We begin with a nanobody that has no clear place to sit: the calculation cannot settle on how it meets its target, a cyclic diguanosine monophosphate-binding protein from Kangiella.

The target sequence: MNSERRQFTRVPISAKALIEHNGKQHTAKVVDISLNGAHLRTEVSLKKDSNIQLQIIFDELSPPIHMLAKVVYHKDQDYGVECQEIDLDSMLHLRSMLTLYNNDPETIHQESQALWERNTQGSD

The starting nanobody: QVQLQESGGGLVQAGGSLRLSCAASGSTFSTNAFGWYRQAPGKEREFVATISTIGLTDYADSVKGRFTISRDNAKNTVYLQMNSLKPEDTAVYYCAVISKRRIVFGGAVDYWGQGTQVTVSS

Predicted starting complex, target first:
Amino acid sequence: MNSERRQFTRVPISAKALIEHNGKQHTAKVVDISLNGAHLRTEVSLKKDSNIQLQIIFDELSPPIHMLAKVVYHKDQDYGVECQEIDLDSMLHLRSMLTLYNNDPETIHQESQALWERNTQGSD
Amino acid sequence: QVQLQESGGGLVQAGGSLRLSCAASGSTFSTNAFGWYRQAPGKEREFVATISTIGLTDYADSVKGRFTISRDNAKNTVYLQMNSLKPEDTAVYYCAVISKRRIVFGGAVDYWGQGTQVTVSS
């Protein structure tokens, strides 16, 4: 099996995000999201390769999803971020939301399974 | 530090059932997520099941519908109920504490147990 990491389905979801940057919180819009990252739109200036603390909010009554993410791409106000750290509660919450919005639970499930199988050997 | 000790392994015929237990010590059990992994001879250790601090679960495709992970916070114990066992389930089964912050990258396991052998004969 190839050890590729790109097989995470991007789901268009209109959600709010909060970015912690330089000790301050800023707002962002989630354009799409996967189990491994997100496309954000925000006015805050973020540098490529910097880490940000990200909270993704689908519903004001549910806990936010917490993620440490790295900026891997930007163009204007659009930023691609890749998940670096996510706790199990947030990951399973994110998977549930992706399953709901994608209406293809088998694809999201297979992506989670592949992730678990490749990561048993330690952090890459 | 958390220490994990698995029990309940053994020899069972195909179609049979076993329940594995994982006793955890050395930390607050209820604030940890746990998992079960397994390693068959000549293969890499693979994911079996996980349970979050709030009881959310996930399973490997190969065991979904046959295995159930659960936790008992009063006994500081994680269980794996294994039903409809098949010869390909033969492996050493390991309990694991899942890092609260690093679940995506294999290095997300904070602590491993010592393992318990499960052997399923045809």

Every structure and every effect on binding described here comes from computation, with no experiment behind it. Residues are numbered sequentially along each chain, without an antibody numbering scheme. Replacements are always in the nanobody, and each step is made on the running best and compared with it.

We first try T50N+S52D, in CDR2, and get a poorer predicted binder. Two small hydroxyl side chains give way to an amide and an acid. Neither design is placed reliably, so no contacts explain the result.

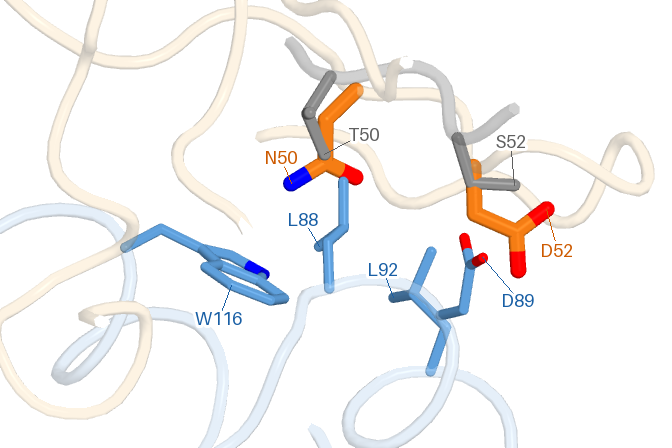
T50N and S52D near target L88, D89, L92 and W116, with old side chains gray, new ones orange and target residues blue. These views use one predicted model apiece and draw its polar contacts as dashes; the discussion ignores those that don't recur across predictions.

In CDR3, K100N+I103W leaves the score about level. Removing a positive charge and adding a large aromatic ring still yields no definite pose, and we keep the starting design.

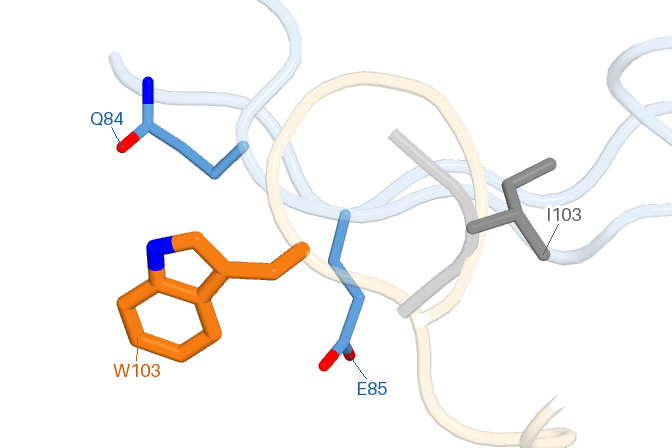
I103W beside target Q84 and E85, with the old binder laid onto the new pose.

Next, S52F+G106K is disfavored by the calculation. It adds bulk to CDR2 and puts a long, charged side chain in place of a flexible CDR3 glycine. With the placement still uncertain, we cannot say which matters.

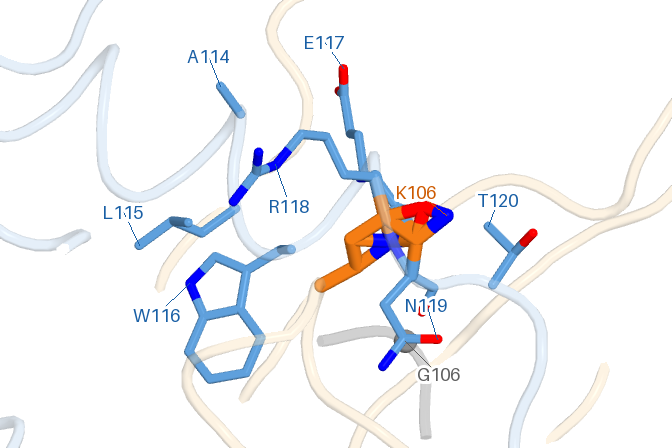
G106K near target residues A114 through T120, with the old binder laid onto the new pose.

R102F+V104L, both in CDR3, is expected to enhance affinity. Now we have a pose to read: F102 rests against target I86, and L104 against target C83. Exchanging a charged arginine for a nonpolar ring, and lengthening the valine, plausibly gives the loop a surface that suits these hydrophobic residues. We cannot divide the credit, and both replacements enter the running best.

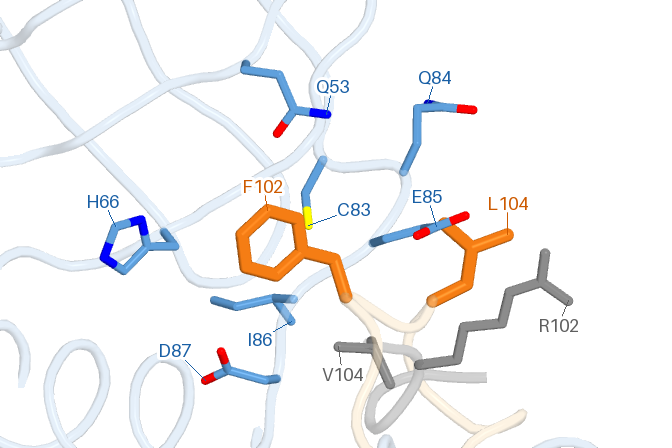
R102F and V104L along target residues C83 through D87, with the old binder laid onto the new pose.

From there, D58R+F102Y+G107A is far inferior by the score. In CDR2, D58 had a salt bridge to target R95, and both packed against and hydrogen-bonded to target W116. Arginine would set like charges together, while tyrosine adds a polar hydroxyl to the ring beside target I86. G107 only grazed target R118 and N119. The variant has no dependable pose, and any of the three could be responsible.

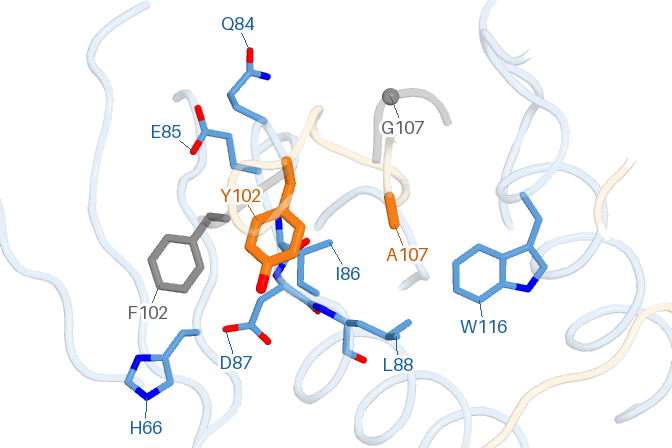
F102Y and G107A with target I86, D87, L88 and W116, the variant laid onto the earlier design's pose.

The step D58N+Y59T+G106P is expected to reduce affinity sharply. Asparagine lacks the charge that paired with target R95. Y59 used its backbone to hydrogen-bond to target Q113, and G106 lay at the fringe, by target R118 and N119. The pose again becomes uncertain, perhaps in part because proline restricts a backbone that glycine left free.

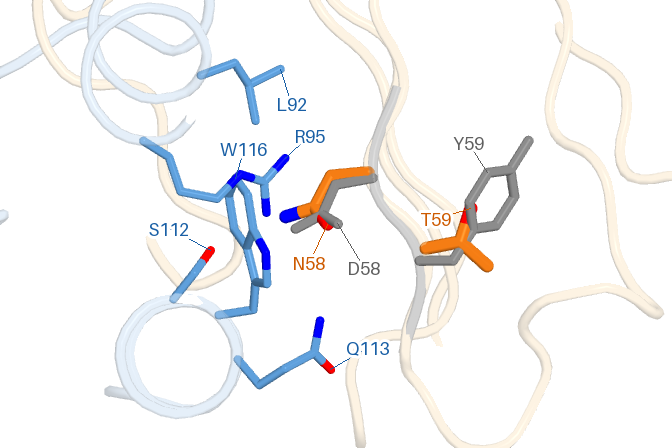
D58N and Y59T near target R95, Q113 and W116, the variant laid onto the earlier design's pose.

With I51L+D58W, in CDR2, we get a much poorer predicted binder. I51 hardly reached target L88, and leucine is a similar residue. Tryptophan is the more drastic replacement, and may be too large for the space D58 occupied by target R95 and W116. There is no trustworthy pose in which to check that.

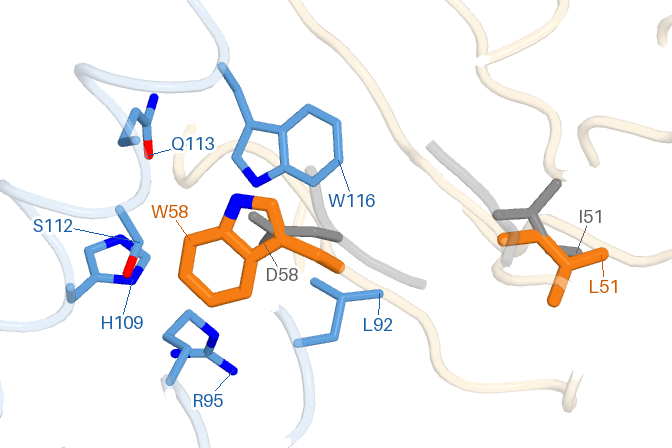
D58W and I51L with target L92, R95, Q113 and W116.

A33P+A108H, pairing CDR1 with CDR3, is favored by the calculation. P33 lies against target L88, as the alanine did. A108 had no stable partner, whereas H108 reaches target W116 and N119 and hydrogen-bonds to the latter. A polar ring seems well suited to an aromatic and an amide side by side, though proline may also help by stiffening CDR1. Elsewhere, F102 gains contact with target L88, while framework residues Y37, E44 and F47 each lose an interaction. We carry both replacements forward.

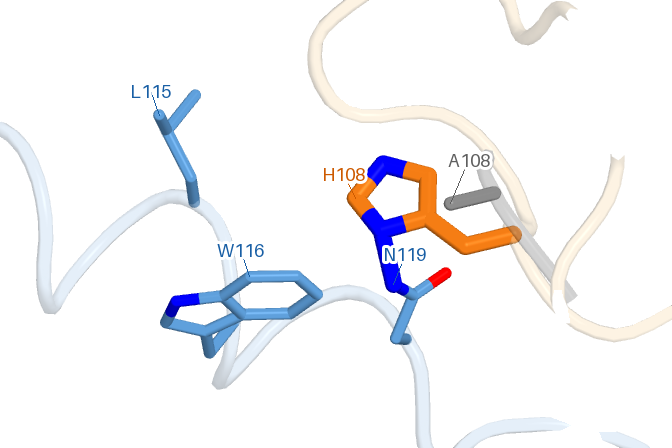
A108H beside target L115, W116 and N119.

Back in CDR2, T50S+T53E is strongly disfavored. T50 was tucked against target L88 and W116, and T53 hydrogen-bonded to target D89 through both backbone and side chain. Serine removes a methyl group from a nonpolar contact, and glutamate brings one acid toward another. Either could explain why the nanobody is no longer placed with confidence.

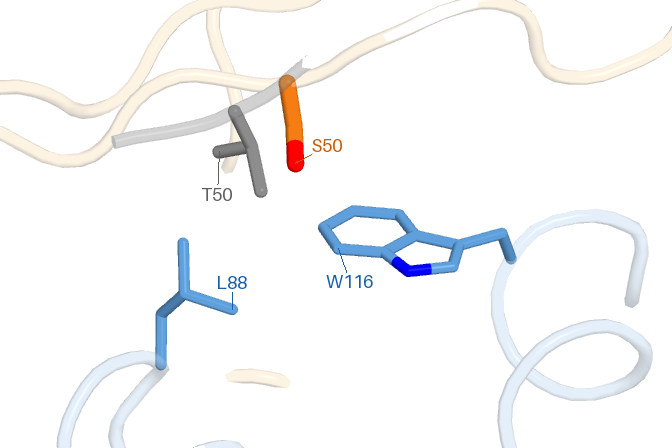
T50S beside target L88 and W116.

I54V+Y59F, in the same loop, is expected to leave affinity essentially unchanged. The shorter valine gives up most of its contact with target D89, and packing is also lost between S52 and target D89, and between W112 and target S123. F59 keeps the backbone hydrogen bond to target Q113, which needs no tyrosine hydroxyl. The running best stays as it is.

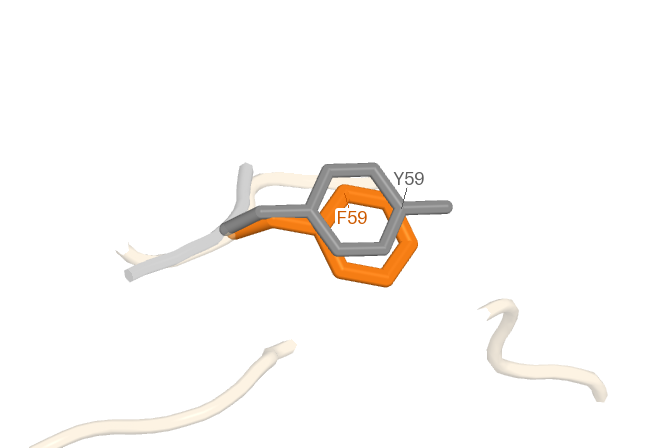
Y59F, with no target residue close enough to be drawn.

Spread across all three loops, P33M+I54K+G106N gives a far poorer predicted binder. P33 lay on target L88, I54 on target D89, and G106 just brushed target N119. A lysine near an aspartate might look attractive, but no convincing pose emerges. Replacing both a proline and a glycine may alter the shapes the loops prefer.

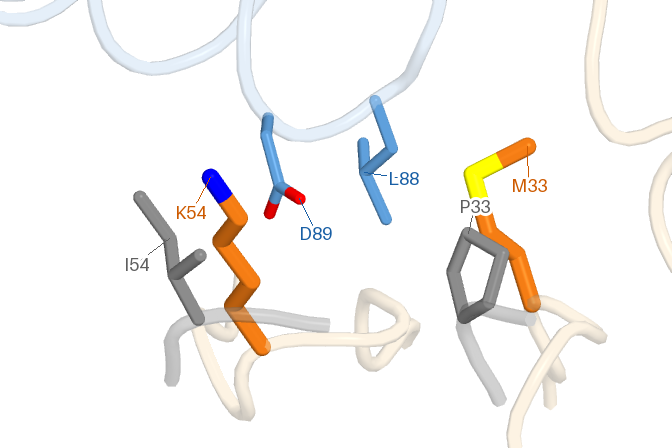
P33M and I54K near target L88 and D89.

T57F+H108S is inferior by the score. In CDR2, T57 scarcely met target L92 and R95, and F57 now makes a backbone hydrogen bond to that arginine. S108 still touches target N119, but loses the hydrogen bond and the contact with target W116. F105 also leaves target F8. These losses probably outweigh the gain.

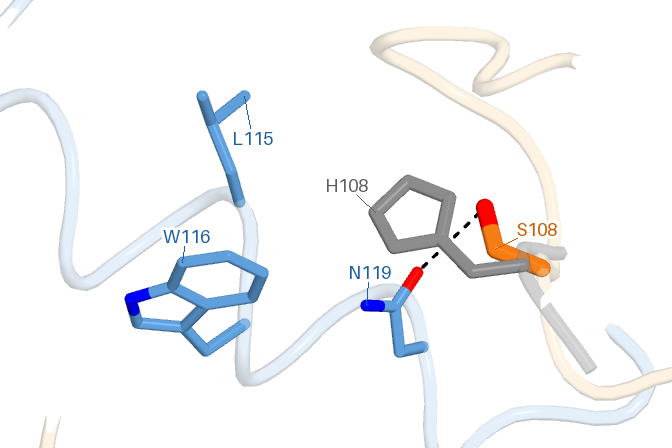
H108S beside target L115, W116 and N119.

Within CDR3, L104V+H108A is expected to reduce affinity. L104 spanned target N36, C83 and L115; valine keeps only the cysteine, though it adds a backbone hydrogen bond to target N119. A108, like the serine, neither reaches target W116 nor hydrogen-bonds to target N119. F102 also slips off target L88. Shorter side chains appear to fill this surface less well.

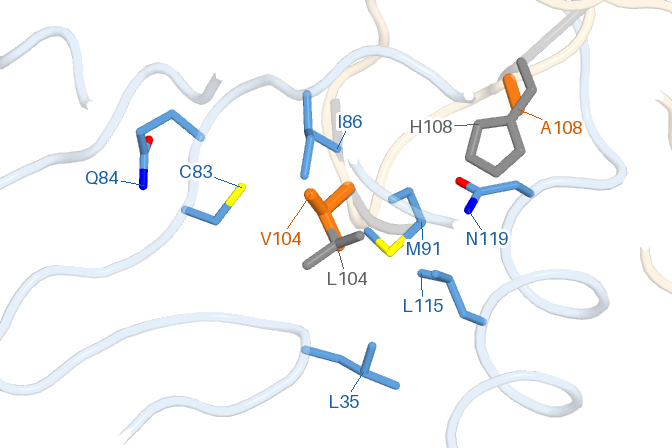
L104V and H108A with target C83, I86, M91, L115 and N119.

The calculation heavily disfavors F102V+V109I, also in CDR3. V109 had no lasting contact, but F102 nestled among target I86, D87, L88 and M91, with a hydrogen bond between its backbone and that of target I86. Valine could hardly cover the same area, which makes it the likelier reason that the pose becomes uncertain.

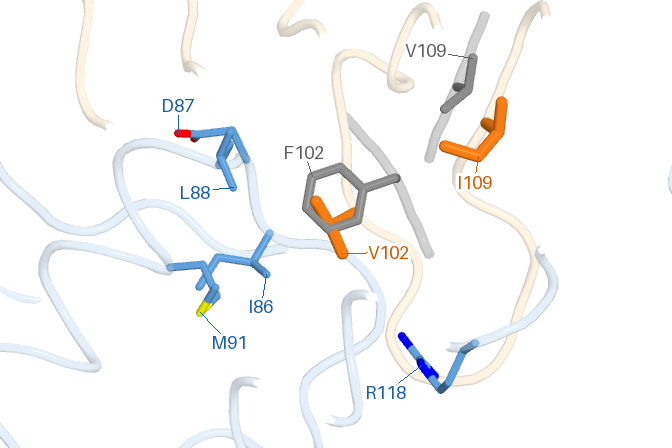
F102V and V109I with target I86, D87, L88, M91 and R118.

F102R+H108A restores two starting residues and is far inferior by the score. One ring is taken from the patch around target L88 and M91, the other from target W116 and N119, and no reliable pose remains. Tyrosine, valine and arginine at 102 have now each accompanied a large setback. That suggests a preference for phenylalanine, although none was tried alone.

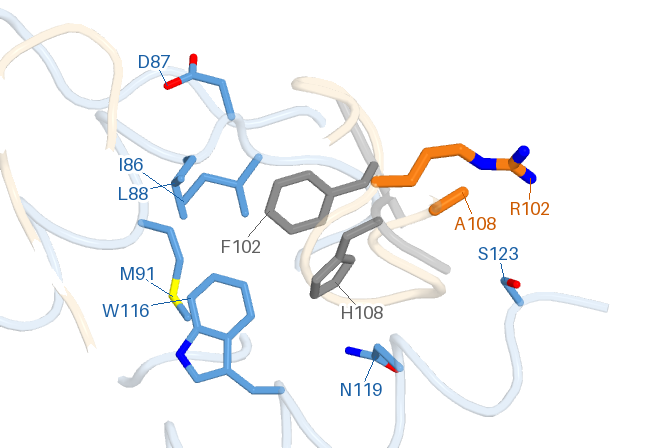
F102R and H108A with target I86, L88, M91, W116 and N119.

In CDR2, I51P+S52W+L56E makes a poorer predicted binder. S52 touched target L88 and D89 and hydrogen-bonded to the latter; tryptophan instead spreads over target L88, L92 and W116. E56 trades leucine's contact with target L92 for a salt bridge to target R95, and P51 has no consistent contact. K100 and F102 gain interactions, but T50 loses its packing and T53 its side-chain hydrogen bond to target D89. The new contacts seem to come at the expense of a closer fit by small residues.

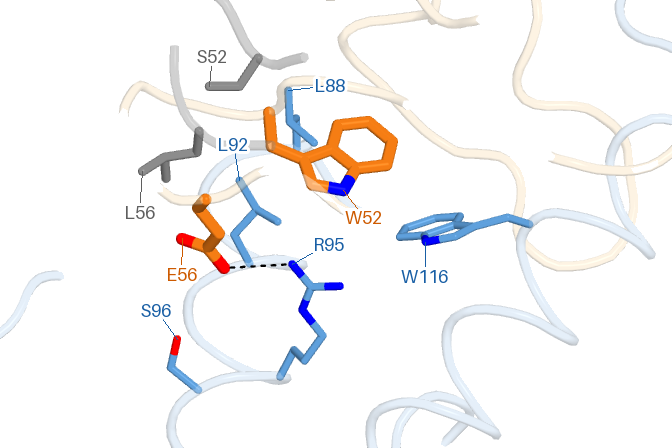
S52W and L56E near target L88, L92, R95 and W116, with the old binder laid onto the new pose.

R101A+G107S, in CDR3, is disfavored by the calculation. R101 only skimmed target E85, I86 and D87, and alanine settles against the glutamate. S107 stays marginal to target N119, as the glycine was. The contacts do not explain this result.

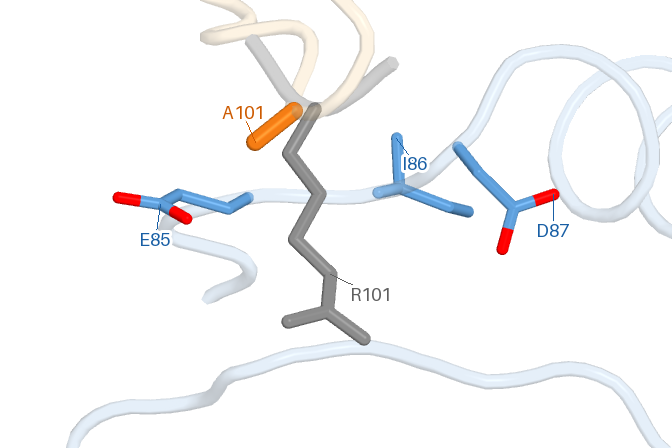
R101A beside target E85, I86 and D87.

D58L+I103K+F105R is expected to enhance affinity greatly. In CDR3, F105 lay against target F8, L115 and R118. Arginine finds different partners, forming a salt bridge with target E82 and hydrogen bonds to target N36 and the backbone of target C83. K103, like the isoleucine, only grazes target Q84 and E85, though its charge may suit this acidic strand.

In CDR2, L58 gives up the salt bridge to target R95, the contact with target L92 and the hydrogen bond to target W116, but still packs against that tryptophan. I98 and F102 now join it there, and F47 gains contact with target E117. So the aspartate is dispensable in this setting, even though the steps with arginine, asparagine and tryptophan fared badly. A medium-sized nonpolar residue may fit where those do not, but the accompanying replacements prevent a firm assignment. All three enter the running best.

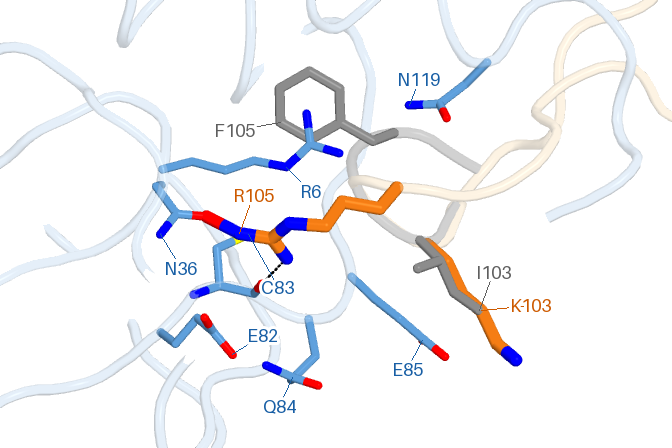
F105R and I103K near target N36, E82, C83, Q84 and E85.

That is the best design overall, a far better predicted binder than the start, with a confidently modelled interface. It carries A33P+D58L+R102F+I103K+V104L+F105R+A108H.

Its sequence: QVQLQESGGGLVQAGGSLRLSCAASGSTFSTNPFGWYRQAPGKEREFVATISTIGLTLYADSVKGRFTISRDNAKNTVYLQMNSLKPEDTAVYYCAVISKRFKLRGGHVDYWGQGTQVTVSS

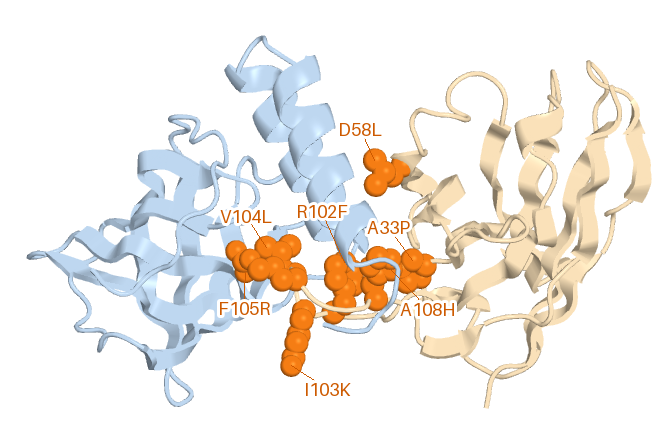
The whole final complex, with the target pale blue, the binder pale orange and side chains that differ from the start as orange spheres.

So what does this target want? The predictions favor close packing around target L88 and W116. In the nanobody, F102 and T50 touch both, P33 meets the leucine, and F47, L58, I98 and H108 gather around the tryptophan. The preferred side chains are a nonpolar aromatic ring at 102, leucines at 58 and 104, and a histidine at 108 that also reaches target N119.

Around that core, the predictions favor matched polar groups. The backbones of nanobody residues 102 and 104 pair with those of target I86 and Q84, arginine at 105 engages target E82 and N36, and small hydroxyl side chains at 52 and 53 hydrogen-bond to target D89.

Since every step combines replacements, the cautions are inferences too. The calculation disfavors designs that replace F102, shorten 50, 104 or 108, put bulk at 52 or an acid at 52 or 53, or place arginine, asparagine or tryptophan at 58. It also disfavors every design tried that replaces G106 or G107, so these glycines may be worth keeping for the shape of the loop, however little they touch the target.